The target is a ferrous iron transporter FeoA-like domain-containing protein from an unclassified member of candidate division Zixibacteria.

Target sequence: MEASSIRTVTELKPGSKGEILFILPNQNGRLERLSGLGVVAGNTITLLQKQPSLVVRVDHTEIALDKDIAGGIFVRKTGP

Starting nanobody, numbered sequentially along the chain: EVQLLESGGGLVQPGGSLRLSCAASGRTSSIKSMGWFRQAPGKGREFVATIVIEYGVTYYGDSVKGRFTISRDNSKNTAYLQMNSLRAEDTAVYYCAAGLDGQYVGYGPQYYDYWGQGTQVTVSS

A model of the two together, with the target as the first chain:
Amino acid sequence: MEASSIRTVTELKPGSKGEILFILPNQNGRLERLSGLGVVAGNTITLLQKQPSLVVRVDHTEIALDKDIAGGIFVRKTGP
Amino acid sequence: EVQLLESGGGLVQPGGSLRLSCAASGRTSSIKSMGWFRQAPGKGREFVATIVIEYGVTYYGDSVKGRFTISRDNSKNTAYLQMNSLRAEDTAVYYCAAGLDGQYVGYGPQYYDYWGQGTQVTVSS
Repeated sequence: MEASSIRTVTELKPGSKGEILFILPNQNGRLERLSGLGVVAGNTITLLQKQPSLVVRVDHTEIALDKDIAGGIFVRKTGP
Repeated sequence: EVQLLESGGGLVQPGGSLRLSCAASGRTSSIKSMGWFRQAPGKGREFVATIVIEYGVTYYGDSVKGRFTISRDNSKNTAYLQMNSLRAEDTAVYYCAAGLDGQYVGYGPQYYDYWGQGTQVTVSS
């Protein structure tokens, strides 16, 4: 990875948030569900927990994500 | 319209190196990602590497990780694939691809809008 300021959701600490920059989806194409829940470039995503499952908040929705999917969501960290 | 022209293919011995080039022309400012795919005879098209132009983020297929490097020269609208430690199983036609979608950059061919004609790489003693 060549841009040192960019992180994936899995690289955040619980409680931290970032602005979504772009998404590198897995081969299975679960992307359409994520965009319908607001997981799109420009929106803020907050990591709530990593265990027992990875949970994020986007807008007013809490979403459990597979780690592989979360590891493809690239953000610029914006808070704590 | 975007046009992509690959070059740099050829015959090389196992363990050797090649550098592929993909020159983009036309509406190049609309390109958000550039990548490489390959296709061996009788097989499907396999993802090799991609670069997200705005952020410089690179991603590689598992079979080439650690051996191949994708890079880009913004001033020439040209992407490169440096292929090291080549093996017989790397023999394929290599295709350059360009995607216009800045939100989704994938390793499936559906994420790319333009394709080159391909350049042959043959790894043989």

All structures and binding outcomes here are computed predictions, and none has been measured experimentally.

The first round pairs V57P in the binder's CDR2 with Y104D in CDR3. V57 rests on the target's F22 and F74, and Y104 on its I23 and L31. The variant ranks far lower than the starting design, which remains the baseline. It has no reliable pose to inspect, but aspartate would put a charge against hydrophobic side chains, and proline could distort the CDR2 backbone.

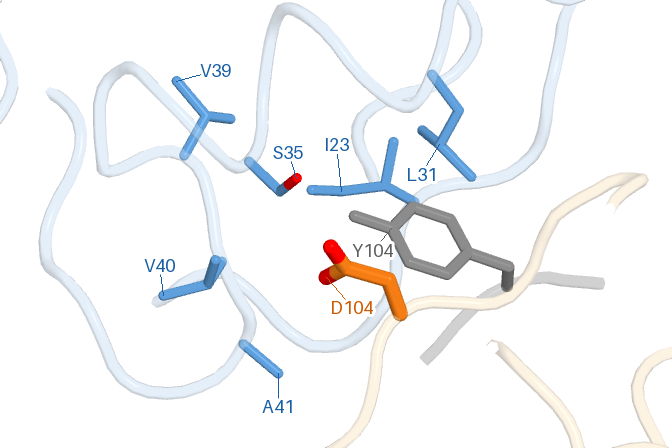
Y104D with target I23, L31 and S35, showing the old side chain in gray, the new one in orange and the target's residues in blue. Dashes in these pictures mark polar contacts in a single prediction; the description keeps to bonds found in a majority of the models.

Round 2 makes Y55F and Q103F. In CDR2, Y55 lies against the target's I6, L21 and F22. In CDR3, Q103 touches target V40 and A41, hydrogen-bonds to the A41 backbone, and pairs its own backbone with that of I23. This design is expected to be a stronger binder and becomes the baseline. F55 keeps the same partners. F103 gives up the bond to A41 but holds the backbone pairing and spreads across I20, L21, F22, I23, V40 and A41, while the binder's V105 picks up target L24. Covering that hydrophobic patch with a ring is the likeliest source of the gain, though the two mutations are not tested apart.

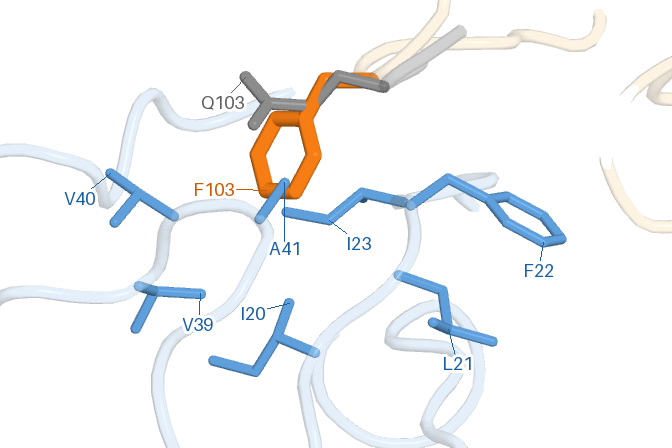
Q103F beside target residues I20 to I23, V40 and A41.

F103L and V105Y come next. F103 covers the patch just described, and V105 touches target L24 while making another backbone hydrogen bond to I23. The pair scores below the baseline, and its placement on the target is uncertain. Leucine may cover the patch less fully than phenylalanine, but the tyrosine could also contribute.

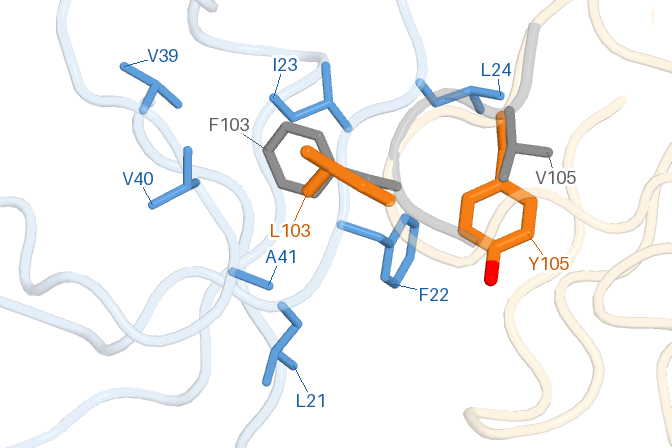
F103L and V105Y near target F22, I23, L24 and V40.

Round 4 combines F103Y, which adds a hydroxyl to the ring on the patch, with G106L, at a CDR3 glycine that only grazes target L24 and P25. The result is expected to be a much weaker binder. No dependable complex emerges, so I can only suggest that the hydroxyl is awkward to bury, or that the loop needs the small size and flexibility of glycine.

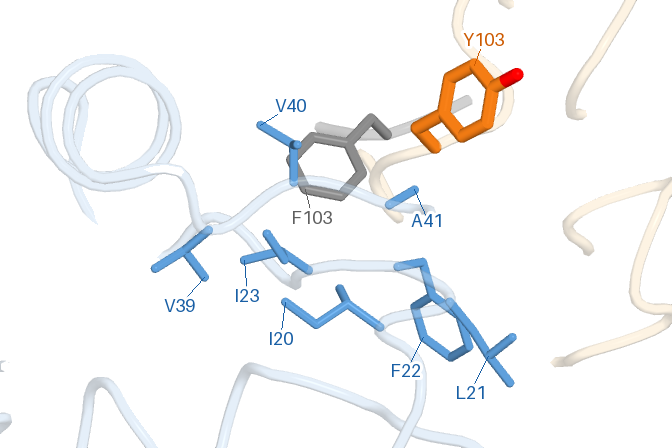
F103Y among target I20, L21, F22, I23, V40 and A41.

In round 5, F103L is joined by V105N, again replacing the two residues that pair with the target's I23 backbone. This variant ranks far below the baseline, without a trustworthy pose. It differs from round 3 only at 105 and falls further, which suggests that a small polar amide suits the neighborhood of target L24 less well than an aromatic ring.

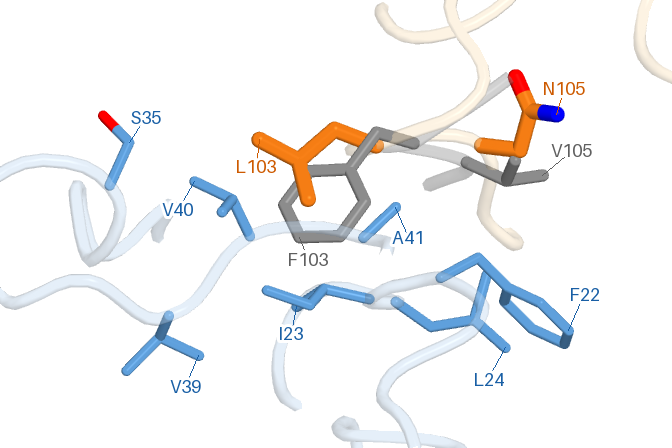
F103L and V105N with target F22, I23, L24 and A41.

Round 6 introduces V57Y, Y59W and Y111F. In the baseline, V57 touches target I6, F22 and F74, its CDR2 neighbor Y59 touches L24 and F74, and Y111 in CDR3 leans on L31. Together the mutations score below the baseline. Y57 reaches only what valine already did, W59 keeps L24 but loses F74, and F111 trades L31 for P25. The larger CDR2 side chains seem to add bulk without finding more of the target.

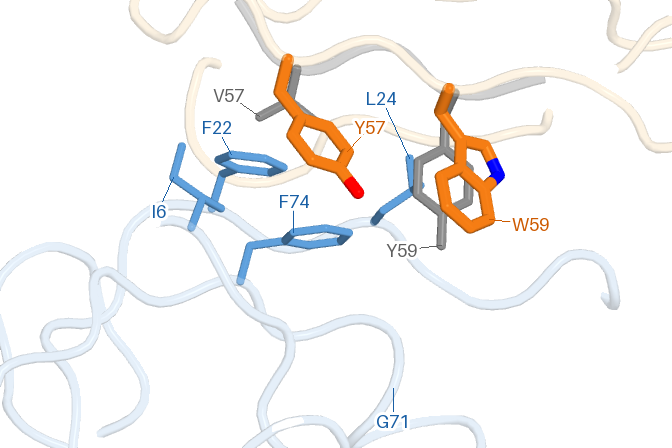
V57Y and Y59W facing target I6, F22, L24 and F74.

Round 7 tries F55Q and Y104H. F55 sits on target I6, L21 and F22, while Y104 touches I23 and L31 and hydrogen-bonds to the L34 backbone. A weaker binder is predicted. Q55 no longer reaches L21, and H104 contacts I23, P25 and E32, losing both L31 and the hydrogen bond. The binder's Y107 also lets go of target Q27, and its Y111 of L31. Both replacements are smaller and more polar, and probably cover their hydrophobic partners less well.

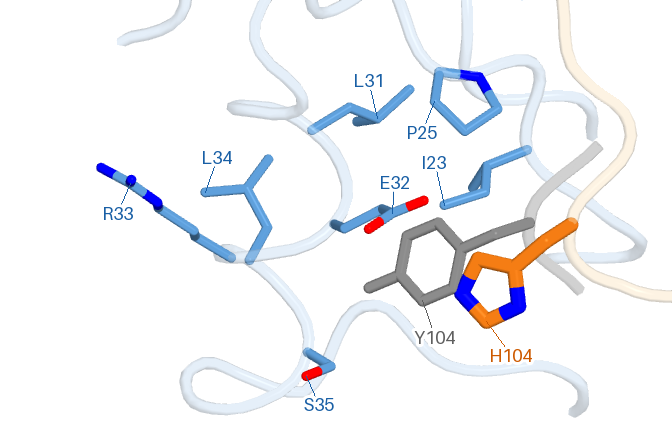
Y104H with target I23, P25, L31, E32 and L34.

The same positions change in round 8, to F55I and Y104Q, removing one ring from the target's I6, L21 and F22 and another from its I23 and L31. The design ranks far lower and cannot be placed with confidence. Isoleucine is still hydrophobic, so a flat aromatic shape may matter at 55, although the glutamine alone could account for the drop.

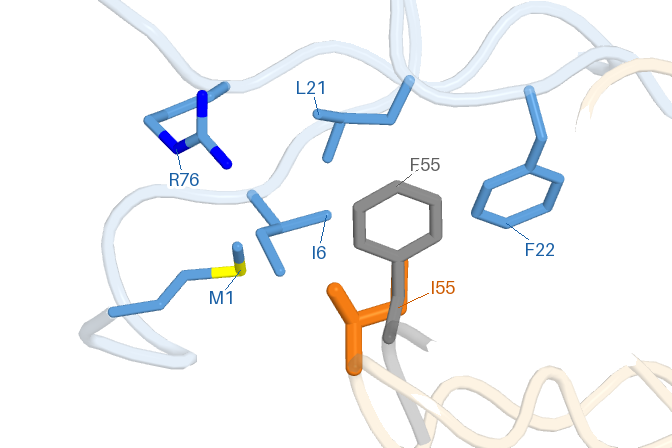
F55I next to target I6, L21 and F22.

Round 9 brings together V57I, F103L and Y107I. V57 contacts target I6, F22 and F74, F103 fills the hydrophobic patch, and Y107 in CDR3 lies along the target loop at P25, N26 and Q27. The combination is expected to be a weaker binder. I57 retains only F22, and I107 shifts to N26, Q27 and N28. L103 preserves the backbone pairing but falls short of I20 and L21, supporting the idea that the patch needs the reach of phenylalanine.

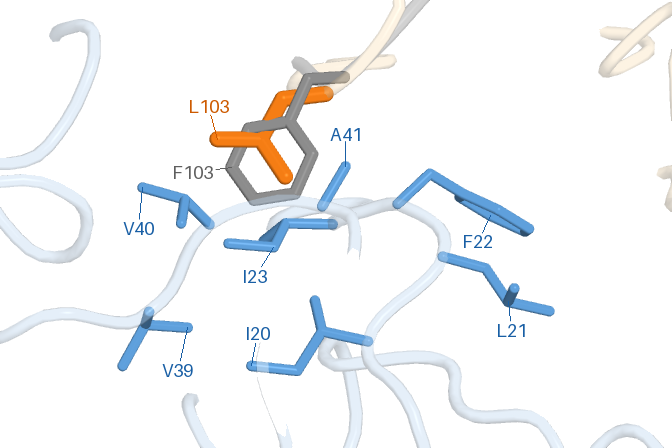
F103L against target I20 to I23, V40 and A41.

F55D and Y107F make up round 10, altering the ring on target I6, L21 and F22 and the one along P25, N26 and Q27. The variant scores far below the baseline, and its binding mode is unresolved. I suspect the aspartate, since placing a carboxylate against nonpolar side chains is costly, but the hydroxyl lost at 107 cannot be excluded.

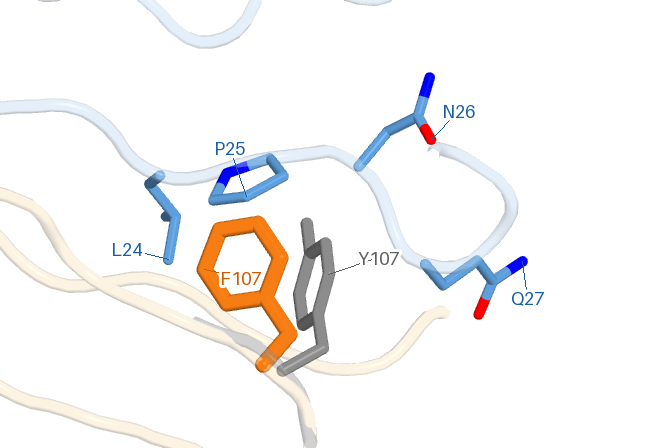
Y107F with target L24, P25, N26 and Q27, the variant overlaid on the earlier design's pose.

Round 11 takes F103L and Y107I, at the hydrophobic patch and the target's P25 to Q27 loop, and leaves V57 in place. It ranks lower than the baseline, with no convincing pose. The V57I mutation is therefore not needed for a loss like that of round 9. Every variant with leucine at 103 has fallen short, though always with another mutation present.

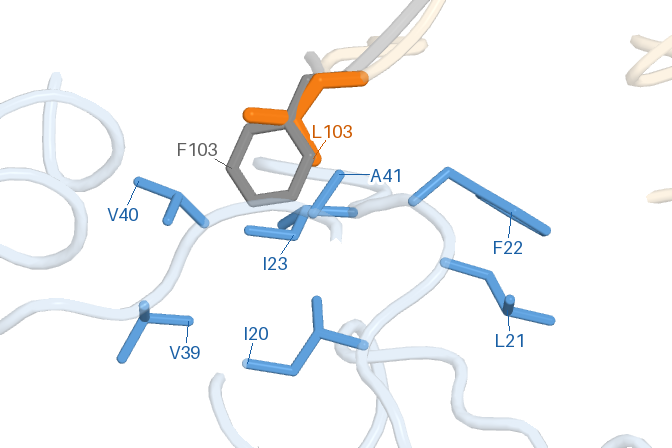
F103L with the target's I20, L21, F22, I23, V40 and A41.

Round 12 makes F55Y, G56A and Y107E. F55 rests on target I6, L21 and F22, G56 beside it has no consistent target contact, and Y107 runs along P25 to Q27. This design is expected to be a much stronger binder, and all three mutations enter the baseline. The restored Y55 has the same partners, A56 makes no lasting contact, and E107 touches only P25. Elsewhere, the binder's T50 gains target L24, Y59 gains P25 and Y104 gains N26, while V57 leaves I6 and both Y104 and Y111 leave L31. These contacts do not readily explain so large a gain. Alanine may stiffen CDR2, or removing the ring at 107 may let CDR3 settle differently.

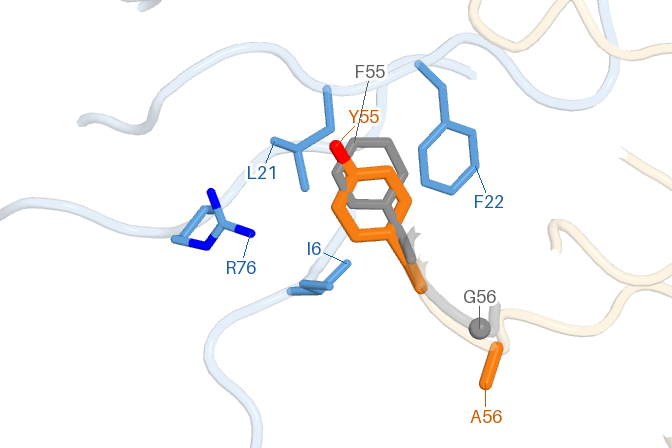
F55Y and G56A near target I6, L21, F22 and R76.

Round 13 changes V105F and E107D. By now V105 touches target L24 and makes backbone hydrogen bonds with both I23 and N26, while E107 rests on P25. The variant scores far above the baseline and replaces it. F105 keeps those bonds and lays its ring over F22, I23 and L24. D107 only brushes P25, and the binder's T50 loses L24. Wider hydrophobic coverage next to the backbone pairing is a plausible cause, although the shorter acid may help too. The similar V105Y fared poorly, but it carried a hydroxyl and came with F103L in an earlier background.

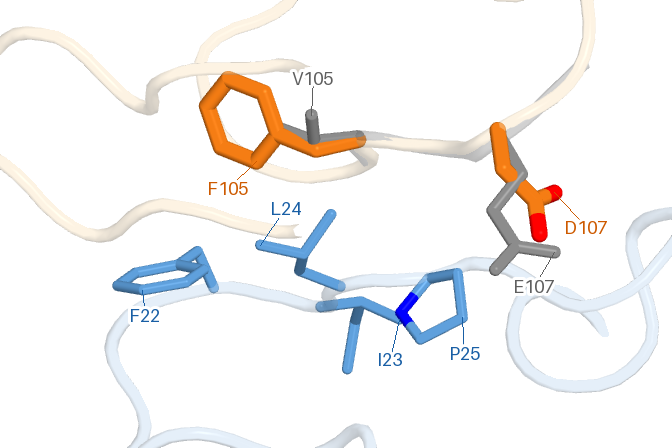
V105F and E107D alongside target F22, I23, L24 and P25.

Y104R and Q110N follow in round 14. Y104 now contacts target I23, N26 and E32, and Q110 in CDR3 just skims N28. The prediction is for a much weaker binder. R104 keeps I23 and hydrogen-bonds to S35 on the target helix but loses N26 and E32, and N110 has no persistent contact. Arginine might seem a good partner for E32, yet no salt bridge appears, and a flexible chain probably fills this space less well than a ring.

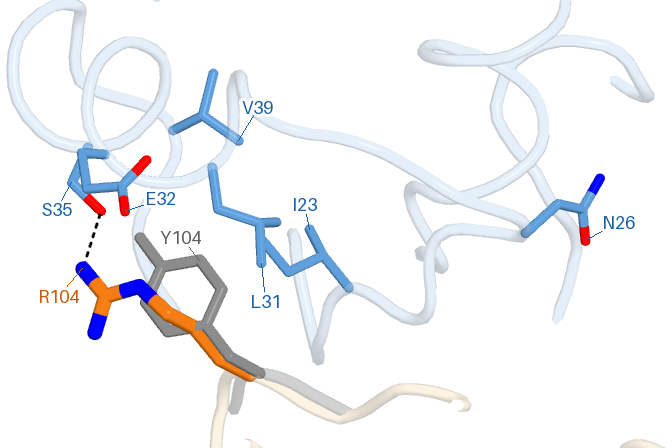
Y104R among target I23, N26, E32 and S35.

Round 15 tests V57F, where valine touches target F22 and F74, with F103T on the hydrophobic patch. The design ranks far lower. F57 adds L24. T103 keeps the I23 pairing and bonds to the A41 backbone as the original glutamine did, but leaves I20, L21 and F22. The binder's Y104 gains hydrogen bonds to the backbone of S35 and V39, yet both it and F105 lose their hold on N26, and Y59 loses P25. The new polar contacts apparently do not make up for the uncovered patch and the loosened grip on the loop.

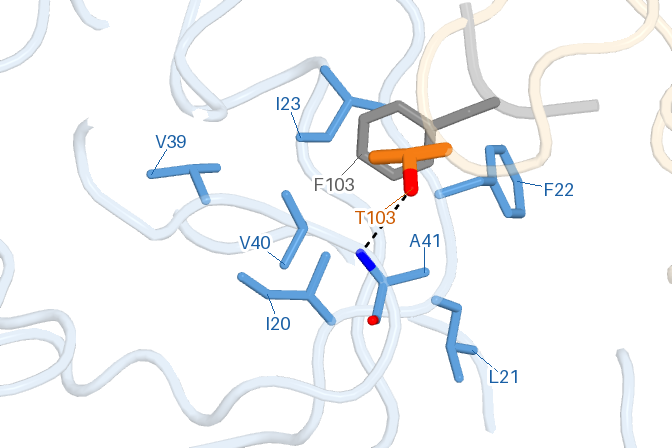
F103T with target I20, L21, F22, I23 and A41.

Round 16 replaces three tyrosines through Y59L, Y104S and Y111N. Y59 sits on target L24 and P25, Y104 touches I23, N26 and E32, and Y111 rests on N26 while hydrogen-bonding to the backbone of N26 and G29. The variant scores far below the baseline and yields no credible pose. The shorter side chains presumably cannot reach the same partners, though their separate effects are unknown.

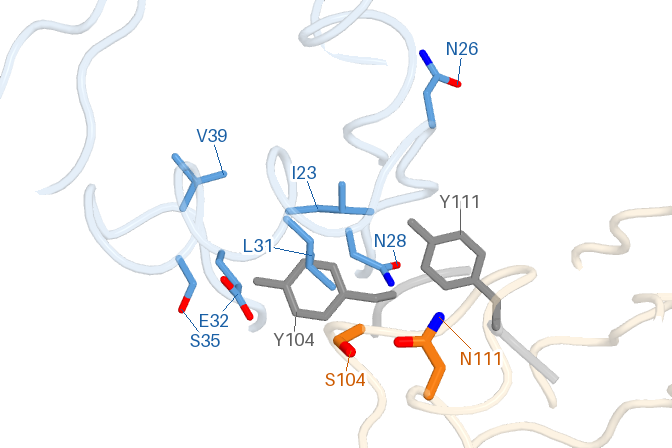
Y104S and Y111N near target I23, N26, N28, L31 and E32.

The best design is the one from round 13, which differs from the start by G56A, Q103F, V105F and Y107D. It ranks far higher than the starting nanobody, and its interface is predicted with confidence.

Final sequence: EVQLLESGGGLVQPGGSLRLSCAASGRTSSIKSMGWFRQAPGKGREFVATIVIEYAVTYYGDSVKGRFTISRDNSKNTAYLQMNSLRAEDTAVYYCAAGLDGFYFGDGPQYYDYWGQGTQVTVSS

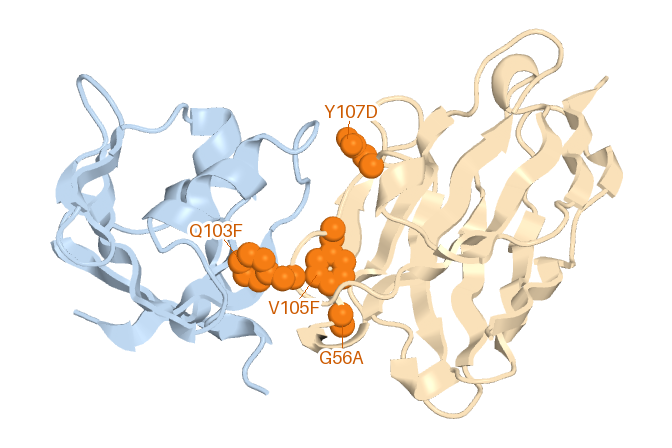
The whole final complex, with the target in pale blue, the binder in pale orange and side chains that differ from the start as orange spheres.

The predictions favor a binder that pairs its backbone with the target's strand at I23 and covers the surrounding hydrophobic surface with aromatic rings. Binder positions 103 and 105 do both, with phenylalanine at 103 spanning I20 to I23, V40 and A41, and phenylalanine at 105 lying over F22 to L24. Tyrosines at 104 and 111 hold the target loop around N26. In CDR2, the favored arrangement is a ring at 55 against I6, L21 and F22, compact valines at 52 and 57 on F22, and tyrosine at 59 on L24 and P25. Alanine at 56 and an acid at 107 accompany large gains while making little or no contact themselves.

The predictions disfavor leucine, threonine or tyrosine at 103, nonaromatic residues at 55, replacing Y104, enlarging 57 and putting asparagine at 105. Because every round combines mutations, most of these preferences are inferred from recurring patterns and are not established position by position.